# Shaping a nanobody against UreG

A glutamate stands partway along an acidic helix of UreG, its charge set among leucines and the aromatic rings of nearby strands. This surface of the *Ligilactobacillus* urease accessory protein was the target for a 114-residue nanobody. The structures and binding effects described here, however plausible, were all computed and never measured.

Target sequence: MTKTKTLTLGICGPKDVGKTLLIKRVTEILAHRYTIATLTNGVFTVEKINYVPPTTLEDMDLVDELNLLHLSGKIDLILVERPELQPAKIKTDAVIYLLDASTKSPRLPNLRGLILLNKIDLATYHRIDLATLQAQVAADQDQAEVLLTDLKDNQGLQNIVCWIEKNLENL

Starting nanobody: QVQLVESGGGLVQAEGSLRLSCLVSGDGLFNVLLGWYRQAPGKQREFVARINSGGKAGYADSVRGRFTISKDNSKKTLYLQMGSLQPEDTAVYYCRLGVLGLYWGQGTQVTVSS

Predicted starting complex, target first:
Amino acid sequence: MTKTKTLTLGICGPKDVGKTLLIKRVTEILAHRYTIATLTNGVFTVEKINYVPPTTLEDMDLVDELNLLHLSGKIDLILVERPELQPAKIKTDAVIYLLDASTKSPRLPNLRGLILLNKIDLATYHRIDLATLQAQVAADQDQAEVLLTDLKDNQGLQNIVCWIEKNLENL
Amino acid sequence: QVQLVESGGGLVQAEGSLRLSCLVSGDGLFNVLLGWYRQAPGKQREFVARINSGGKAGYADSVRGRFTISKDNSKKTLYLQMGSLQPEDTAVYYCRLGVLGLYWGQGTQVTVSS
Repeated sequence: MTKTKTLTLGICGPKDVGKTLLIKRVTEILAHRYTIATLTNGVFTVEKINYVPPTTLEDMDLVDELNLLHLSGKIDLILVERPELQPAKIKTDAVIYLLDASTKSPRLPNLRGLILLNKIDLATYHRIDLATLQAQVAADQDQAEVLLTDLKDNQGLQNIVCWIEKNLENL
Repeated sequence: QVQLVESGGGLVQAEGSLRLSCLVSGDGLFNVLLGWYRQAPGKQREFVARINSGGKAGYADSVRGRFTISKDNSKKTLYLQMGSLQPEDTAVYYCRLGVLGLYWGQGTQVTVSS
């Protein structure tokens, strides 16, 4: 079996912060160039491949499926929606962590990946100093980039896509 | 190259039993989620059973209690033991790696007569 490099990204953050919307937007943009698999709520979806829906998958089933996707050499990008950063049976190469810029969030550990301060429209409405918040979040990070976004209105989306593409090229 | 070769299909009377086999060829491809699917004439292909690398099995409601999925790691062979067969079980049965449509076998016909 010929192996090709596959980038696996965890899409993490609190409930209702925009994880599923991000996955939808990224897939809409990148699927014409890349074969993308997504895992949301225990359900895999793959663009351009016939999909036969399974019953609900358990954790080991998900690990096995991810191993198969990596071994197949047919998938460029895997997006895994997760509610938290906890070490899990599912390995990722990097994380995109979403926060709600309009509410107070806990401090994040040092991440390898991207941090999105989302819902900047609501944060602006509440008079939150976005530049100061961005700087405070970035101060805790050695490597992770911090972006201001409003995914509902596609603000900041191109920067996310560029970051993903850079990571695809660095495989 | 990945190869999935099903065997063991045939004609059987209602309430009978049949055992399907699937030989999986390919480096590391047996230690993934393995499954059986089926397709009756004029219908969509449907899930039957799966078994993960840890040996835990899952079944469609329509076959639970009647079918048993298993595997032999040394022979790289996946099995489906089918009992209490009914005419509604008539279909082409497919061995598959994973839940996505990446790798399928050629299928083996199972026909259950009343």

Residues are numbered sequentially along each chain, without an antibody numbering scheme. Every swap was made in the nanobody, and each mutant was built from and compared with the best design so far, called the reference.

## 1. Position 33

The first mutant changed L to Y at position 33 in CDR1, where the leucine had rested against target D61. Predicted affinity turned out lower, and the starting design remained the reference. The mutant could not be placed reliably on the target. Tyrosine's long, rigid ring may have fitted poorly in a space shaped for leucine.

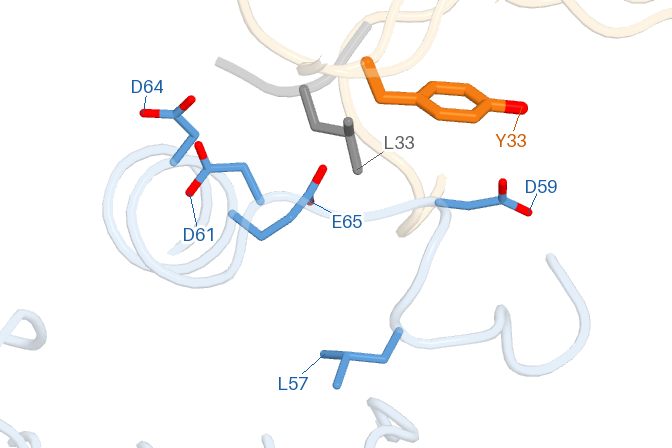
L to Y at position 33 near target D61, D64 and E65, with the old side chain gray, the new one orange and target residues blue. The close-ups each come from a single predicted structure, whose polar contacts are dashed; only those that persist from model to model count as bonds in the text.

## 2. Positions 50, 53 and 97

This mutant combined R to K at position 50, S to K at position 53 and L to F at position 97. Nanobody R50 had formed a salt bridge with target D61, hydrogen-bonded to T55 and the T56 backbone, and touched L57. Nanobody S53 had hydrogen-bonded to target D64, while L97 lay against target L68.

Grafting these swaps onto the reference loosened its predicted grip, and they were dropped. No dependable binding geometry emerged. Lysine keeps arginine's charge but lacks its broad array of hydrogen-bond donors, although any of the swaps could have been responsible.

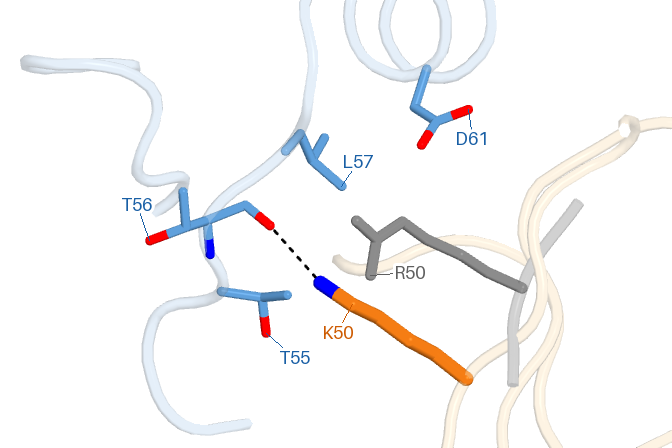
R to K at position 50, with target T55, T56, L57 and D61.

## 3. Positions 28, 58 and 99

Next came G to M at position 28, G to Y at position 58 and V to I at position 99. Nanobody G28 had grazed target L71, and G58 had no lasting partner. V99 had touched target P54 and E65, hydrogen-bonding to the latter through its backbone.

Checked in silico, the combination looked like an upgrade and became the reference. M28 still only brushed L71, but nanobody Y58 lay against target E58 and hydrogen-bonded to it. I99 kept its hold on E65 and exchanged P54 for F44 and L57, while framework Y37 left target V52. Added hydrophobic burial and the new polar contact were both plausible contributors, but their effects could not be separated.

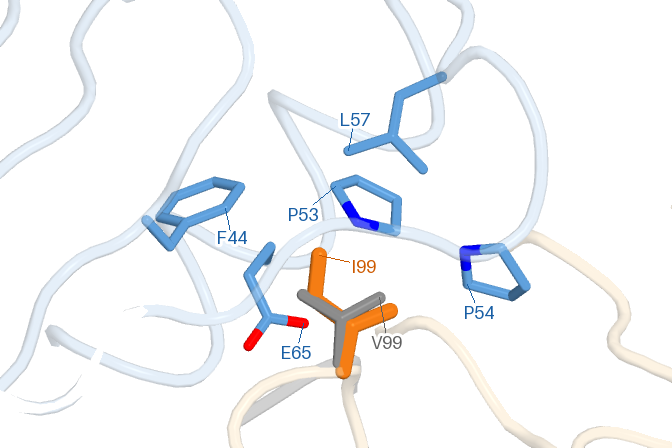
V to I at position 99, with target F44, P54, L57 and E65.

## 4. Position 102

The swap L to I at position 102 altered a CDR3 residue that had skimmed target L69 and K74. Against the reference, it likely lost on predicted binding and was discarded. I102 settled against K74, so the contacts offered no clear explanation.

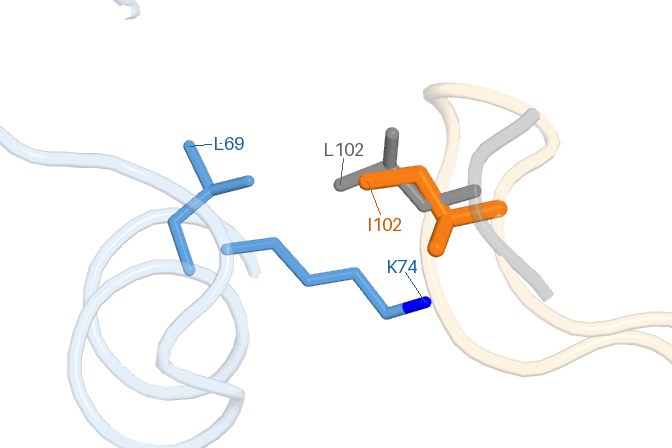
L to I at position 102, with target L69 and K74.

## 5. Position 33

Here the swap was L to I at position 33, replacing the leucine beside target D61 with its isomer. Computed affinity turned out far lower, and leucine stayed. The model found no convincing complex. Since size and hydrophobicity were preserved, shape probably mattered: isoleucine branches closer to the backbone.

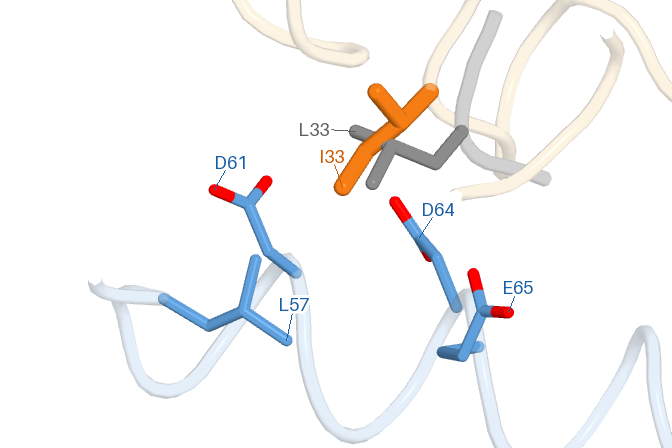
L to I at position 33, with target L57, D61, D64 and E65.

## 6. Position 53

This mutant carried S to L at position 53 in CDR2, where serine had bonded to target D64 through both backbone and hydroxyl. The graft greatly loosened the modelled grip and was not kept. Its position on the target was uncertain. Leucine presumably brought unwelcome bulk to the carboxylate while offering no side-chain hydrogen bond.

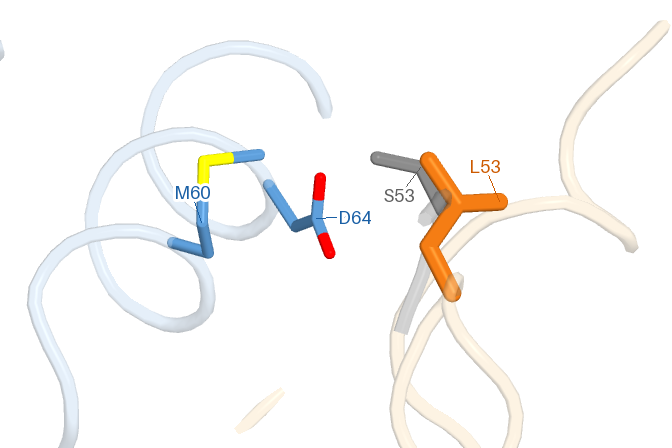
S to L at position 53, with target M60 and D64.

## 7. Position 101

The swap G to L at position 101 added a side chain where CDR3 had only grazed target Y51. In silico it looked like a binding upgrade, and it joined the reference.

L101 nestled against target L69, a natural hydrophobic pairing that probably helped. Other contacts shifted too. Nanobody Y37 gained a hydrogen bond to target Y51, I99 reached that same ring, and L100 met target T45. Meanwhile, L100 stopped packing against target E65 and Y103 left target S72.

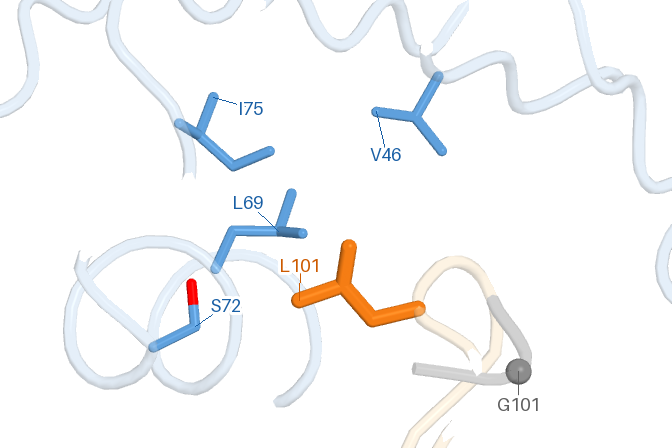
G to L at position 101, with target V46, L69, S72 and I75.

## 8. Position 31

The next swap was N to W at position 31 in CDR1, whose backbone had hydrogen-bonded to target N67. Against the reference, it likely lost by a wide margin on predicted binding, so asparagine stayed. W31 lacked that bond and made only glancing contact with target D64. The bulky indole may have disturbed the loop's seating on the helix.

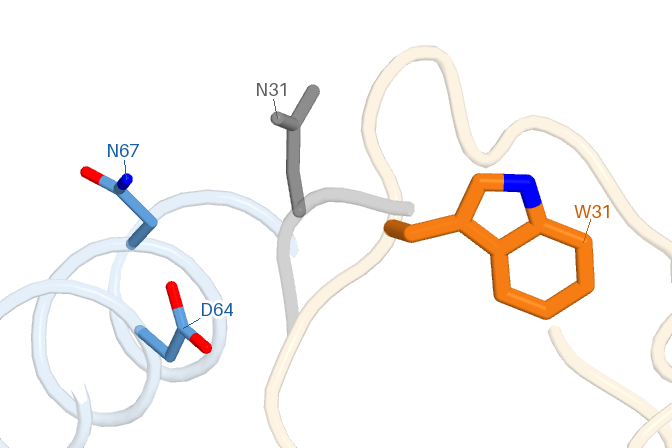
N to W at position 31, with target D64 and N67.

## 9. Position 100

This mutant changed L to T at position 100. The leucine had touched target F44, T45, V46 and L69, with its backbone bonded to E65. Predicted affinity turned out higher, and the mutant became the reference.

T100 gave up T45 and L69, kept F44 and V46, and fitted against Y51 and E65. It retained the backbone bond and added a side-chain hydrogen bond to E65. Threonine seemed to suit this mixed pocket, offering a methyl group to the hydrophobic strand residues and a hydroxyl to the glutamate.

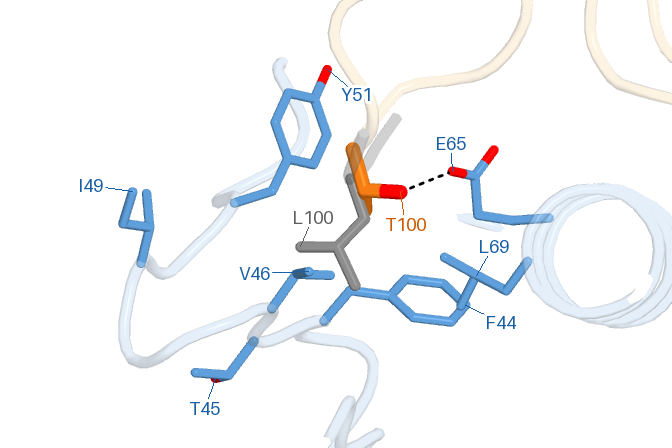
L to T at position 100, with target F44, V46, Y51, E65 and L69.

## 10. Position 99

The swap I to E at position 99 replaced a residue lying against target F44, L57 and E65. Grafting it onto the reference weakened the predicted grip, and isoleucine was retained.

E99 kept L57 and the backbone bond to E65 but no longer packed against F44 or E65. Small contacts shifted elsewhere, and nanobody R50 lost its hydrogen bond to target T55. A negative charge was probably ill suited to a partly hydrophobic site beside another glutamate.

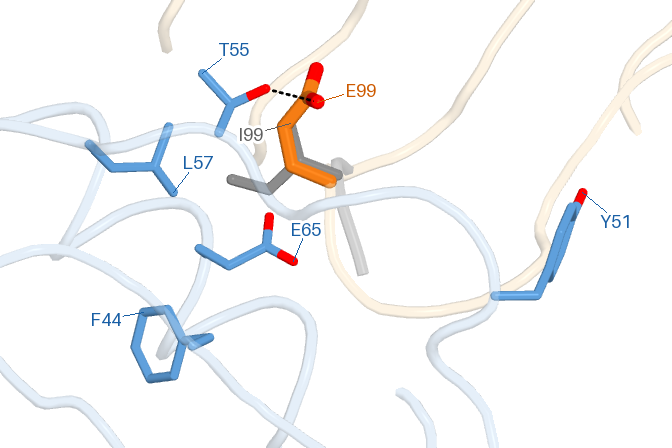
I to E at position 99, with target F44, L57 and E65.

## 11. Position 53

With S to I at position 53, a branched side chain replaced the serine bonded to target D64. Checked computationally, it looked like a severe downgrade and was set aside. No trustworthy arrangement was found. As with leucine, added bulk and the missing hydroxyl were the likely causes.

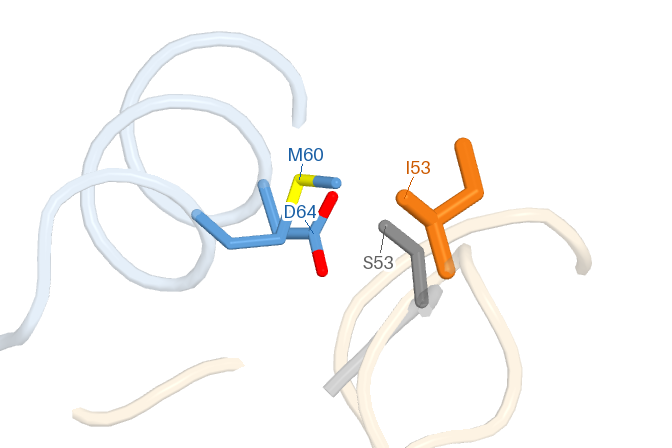
S to I at position 53, with target M60 and D64.

## 12. Position 100

This mutant carried T to K at position 100, where threonine had sat among target F44, V46 and Y51 and bonded to E65. Against the reference, it likely lost heavily on modelled binding, and threonine stayed. The complex could not be modelled with confidence. Although lysine could in principle pair with E65, a long, charged side chain was probably hard to bury in this pocket.

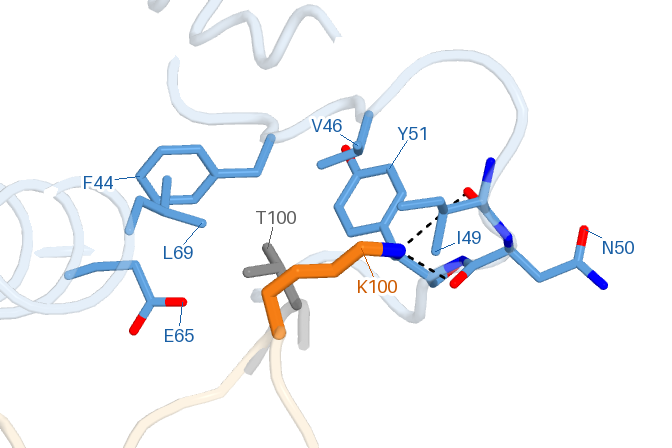
T to K at position 100, with target F44, V46, Y51 and E65.

## 13. Position 33

The swap L to D at position 33 replaced a leucine that now touched both D61 and D64 on the target. Predicted affinity turned out far lower, leaving the reference unchanged. No reliable placement emerged. Repulsion between carboxylates plausibly compounded the loss of leucine's shape, which neither tyrosine nor isoleucine had reproduced.

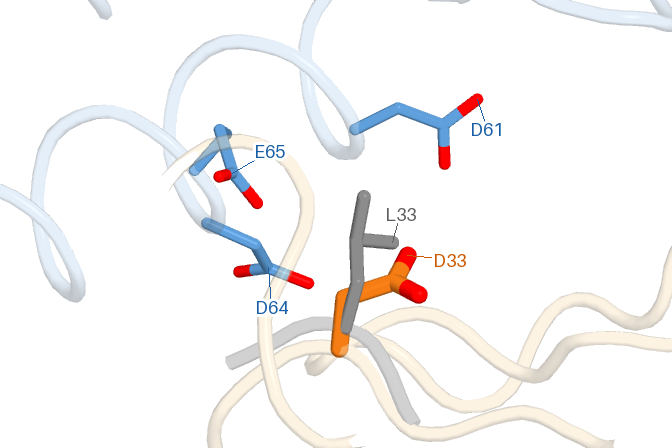
L to D at position 33, laid onto the earlier design's pose, with target D61, D64 and E65.

## 14. Position 31

The swap N to D at position 31 put a charge on the residue whose backbone bonded to target N67. The graft left the predicted grip about unchanged and was not adopted. D31 lost that bond and just brushed target D64, while nanobody L97 slipped off target L68. The N67 bond thus appeared dispensable, pointing to bulk as tryptophan's problem.

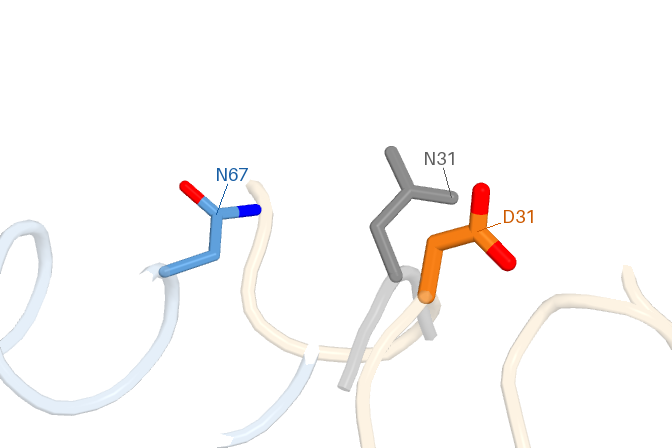
N to D at position 31, with target N67.

## 15. Positions 53, 54 and 103

This mutant combined S to K at position 53, G to L at position 54 and Y to D at position 103. These residues had, respectively, bonded to target D64, skimmed M60 and lain against L68. In silico the set looked like a major downgrade, and none was kept. With no credible pose to inspect, crowding in CDR2 and loss of the aromatic contact with L68 both remained possible causes.

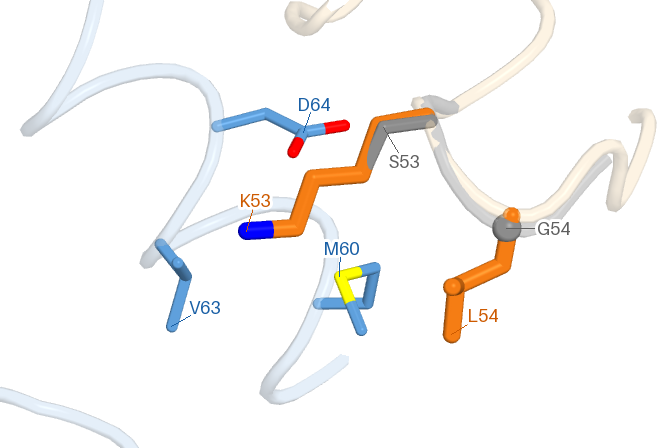
S to K at position 53 and G to L at position 54, laid onto the earlier design's pose, with target M60, V63 and D64.

## 16. Position 98

The swap G to L at position 98 enlarged a CDR3 residue in light contact with target E65 and L68. Against the reference, it likely lost by a large margin on predicted binding, and glycine stayed. The mutant found no well-defined seat. Glycine may have allowed a close approach to the helix, or a backbone turn that leucine resisted.

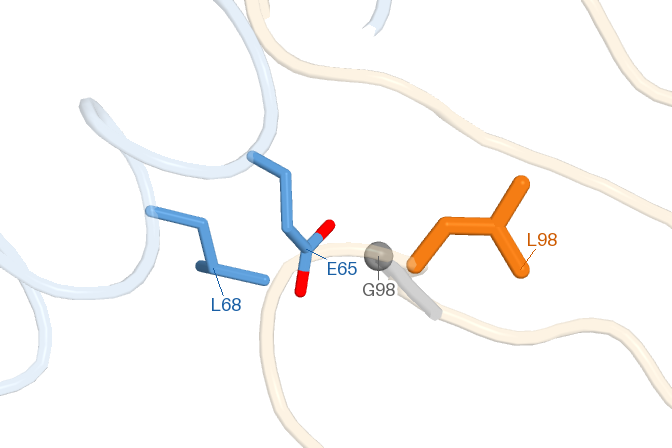
G to L at position 98, laid onto the earlier design's pose, with target E65 and L68.

## 17. Position 58

This mutant changed Y to W at position 58. The tyrosine had hydrogen-bonded to target E58 and rested against it and D61. Computed affinity turned out about the same, so tyrosine was retained. W58 merely brushed target T55 and T56, and nanobody L97 lost touch with target L68. The tie suggested that tyrosine's hydrogen bond was not essential.

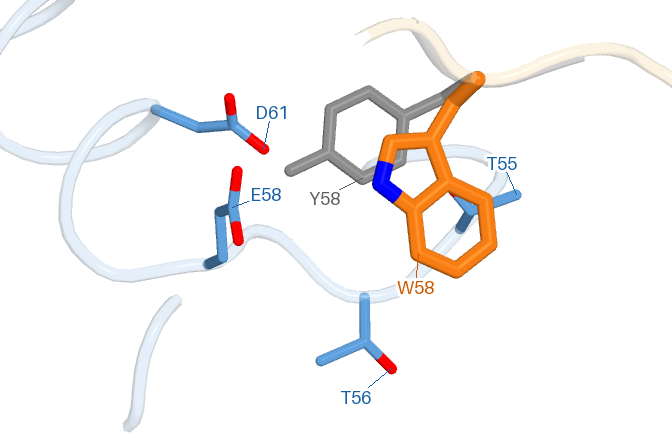
Y to W at position 58, with target T55, T56, E58 and D61.

## What the target favored

The best design was mutant 9, which carried M28, Y58, I99, T100 and L101. It was predicted to bind far better than the starting nanobody, though its modelled interface was only moderately certain.

Final nanobody: QVQLVESGGGLVQAEGSLRLSCLVSGDMLFNVLLGWYRQAPGKQREFVARINSGGKAYYADSVRGRFTISKDNSKKTLYLQMGSLQPEDTAVYYCRLGITLLYWGQGTQVTVSS

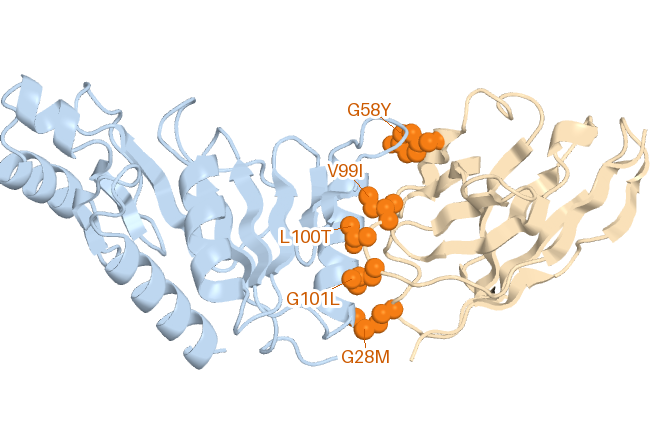
The whole final complex, with the target pale blue, the nanobody pale orange and side chains that differ from the start as orange spheres.

Along the target's acidic helix and preceding loop, the predictions favored well-fitted polar partners. Nanobody R50 and N52 engaged target D61, S53 bonded to D64, and K56 and Y58 met target E58. Serine's small hydroxyl side chain at position 53 and leucine's shape at position 33 were preferred to every alternative tried.

Around target E65, the predictions favored backbone hydrogen bonds from CDR3, a hydrophobic residue at position 99 and a compact, hydroxyl-bearing threonine at position 100. Nonpolar surfaces suited the neighboring target leucines, with nanobody L101 against L69, V32, L97 and Y103 against L68, and M28 against L71.

The changes to avoid, by these predictions, were added bulk at nanobody positions 31, 53 and 98, acids at 33 and 99, lysine at 100, and even the mild exchange of leucine for isoleucine at 33 or 102.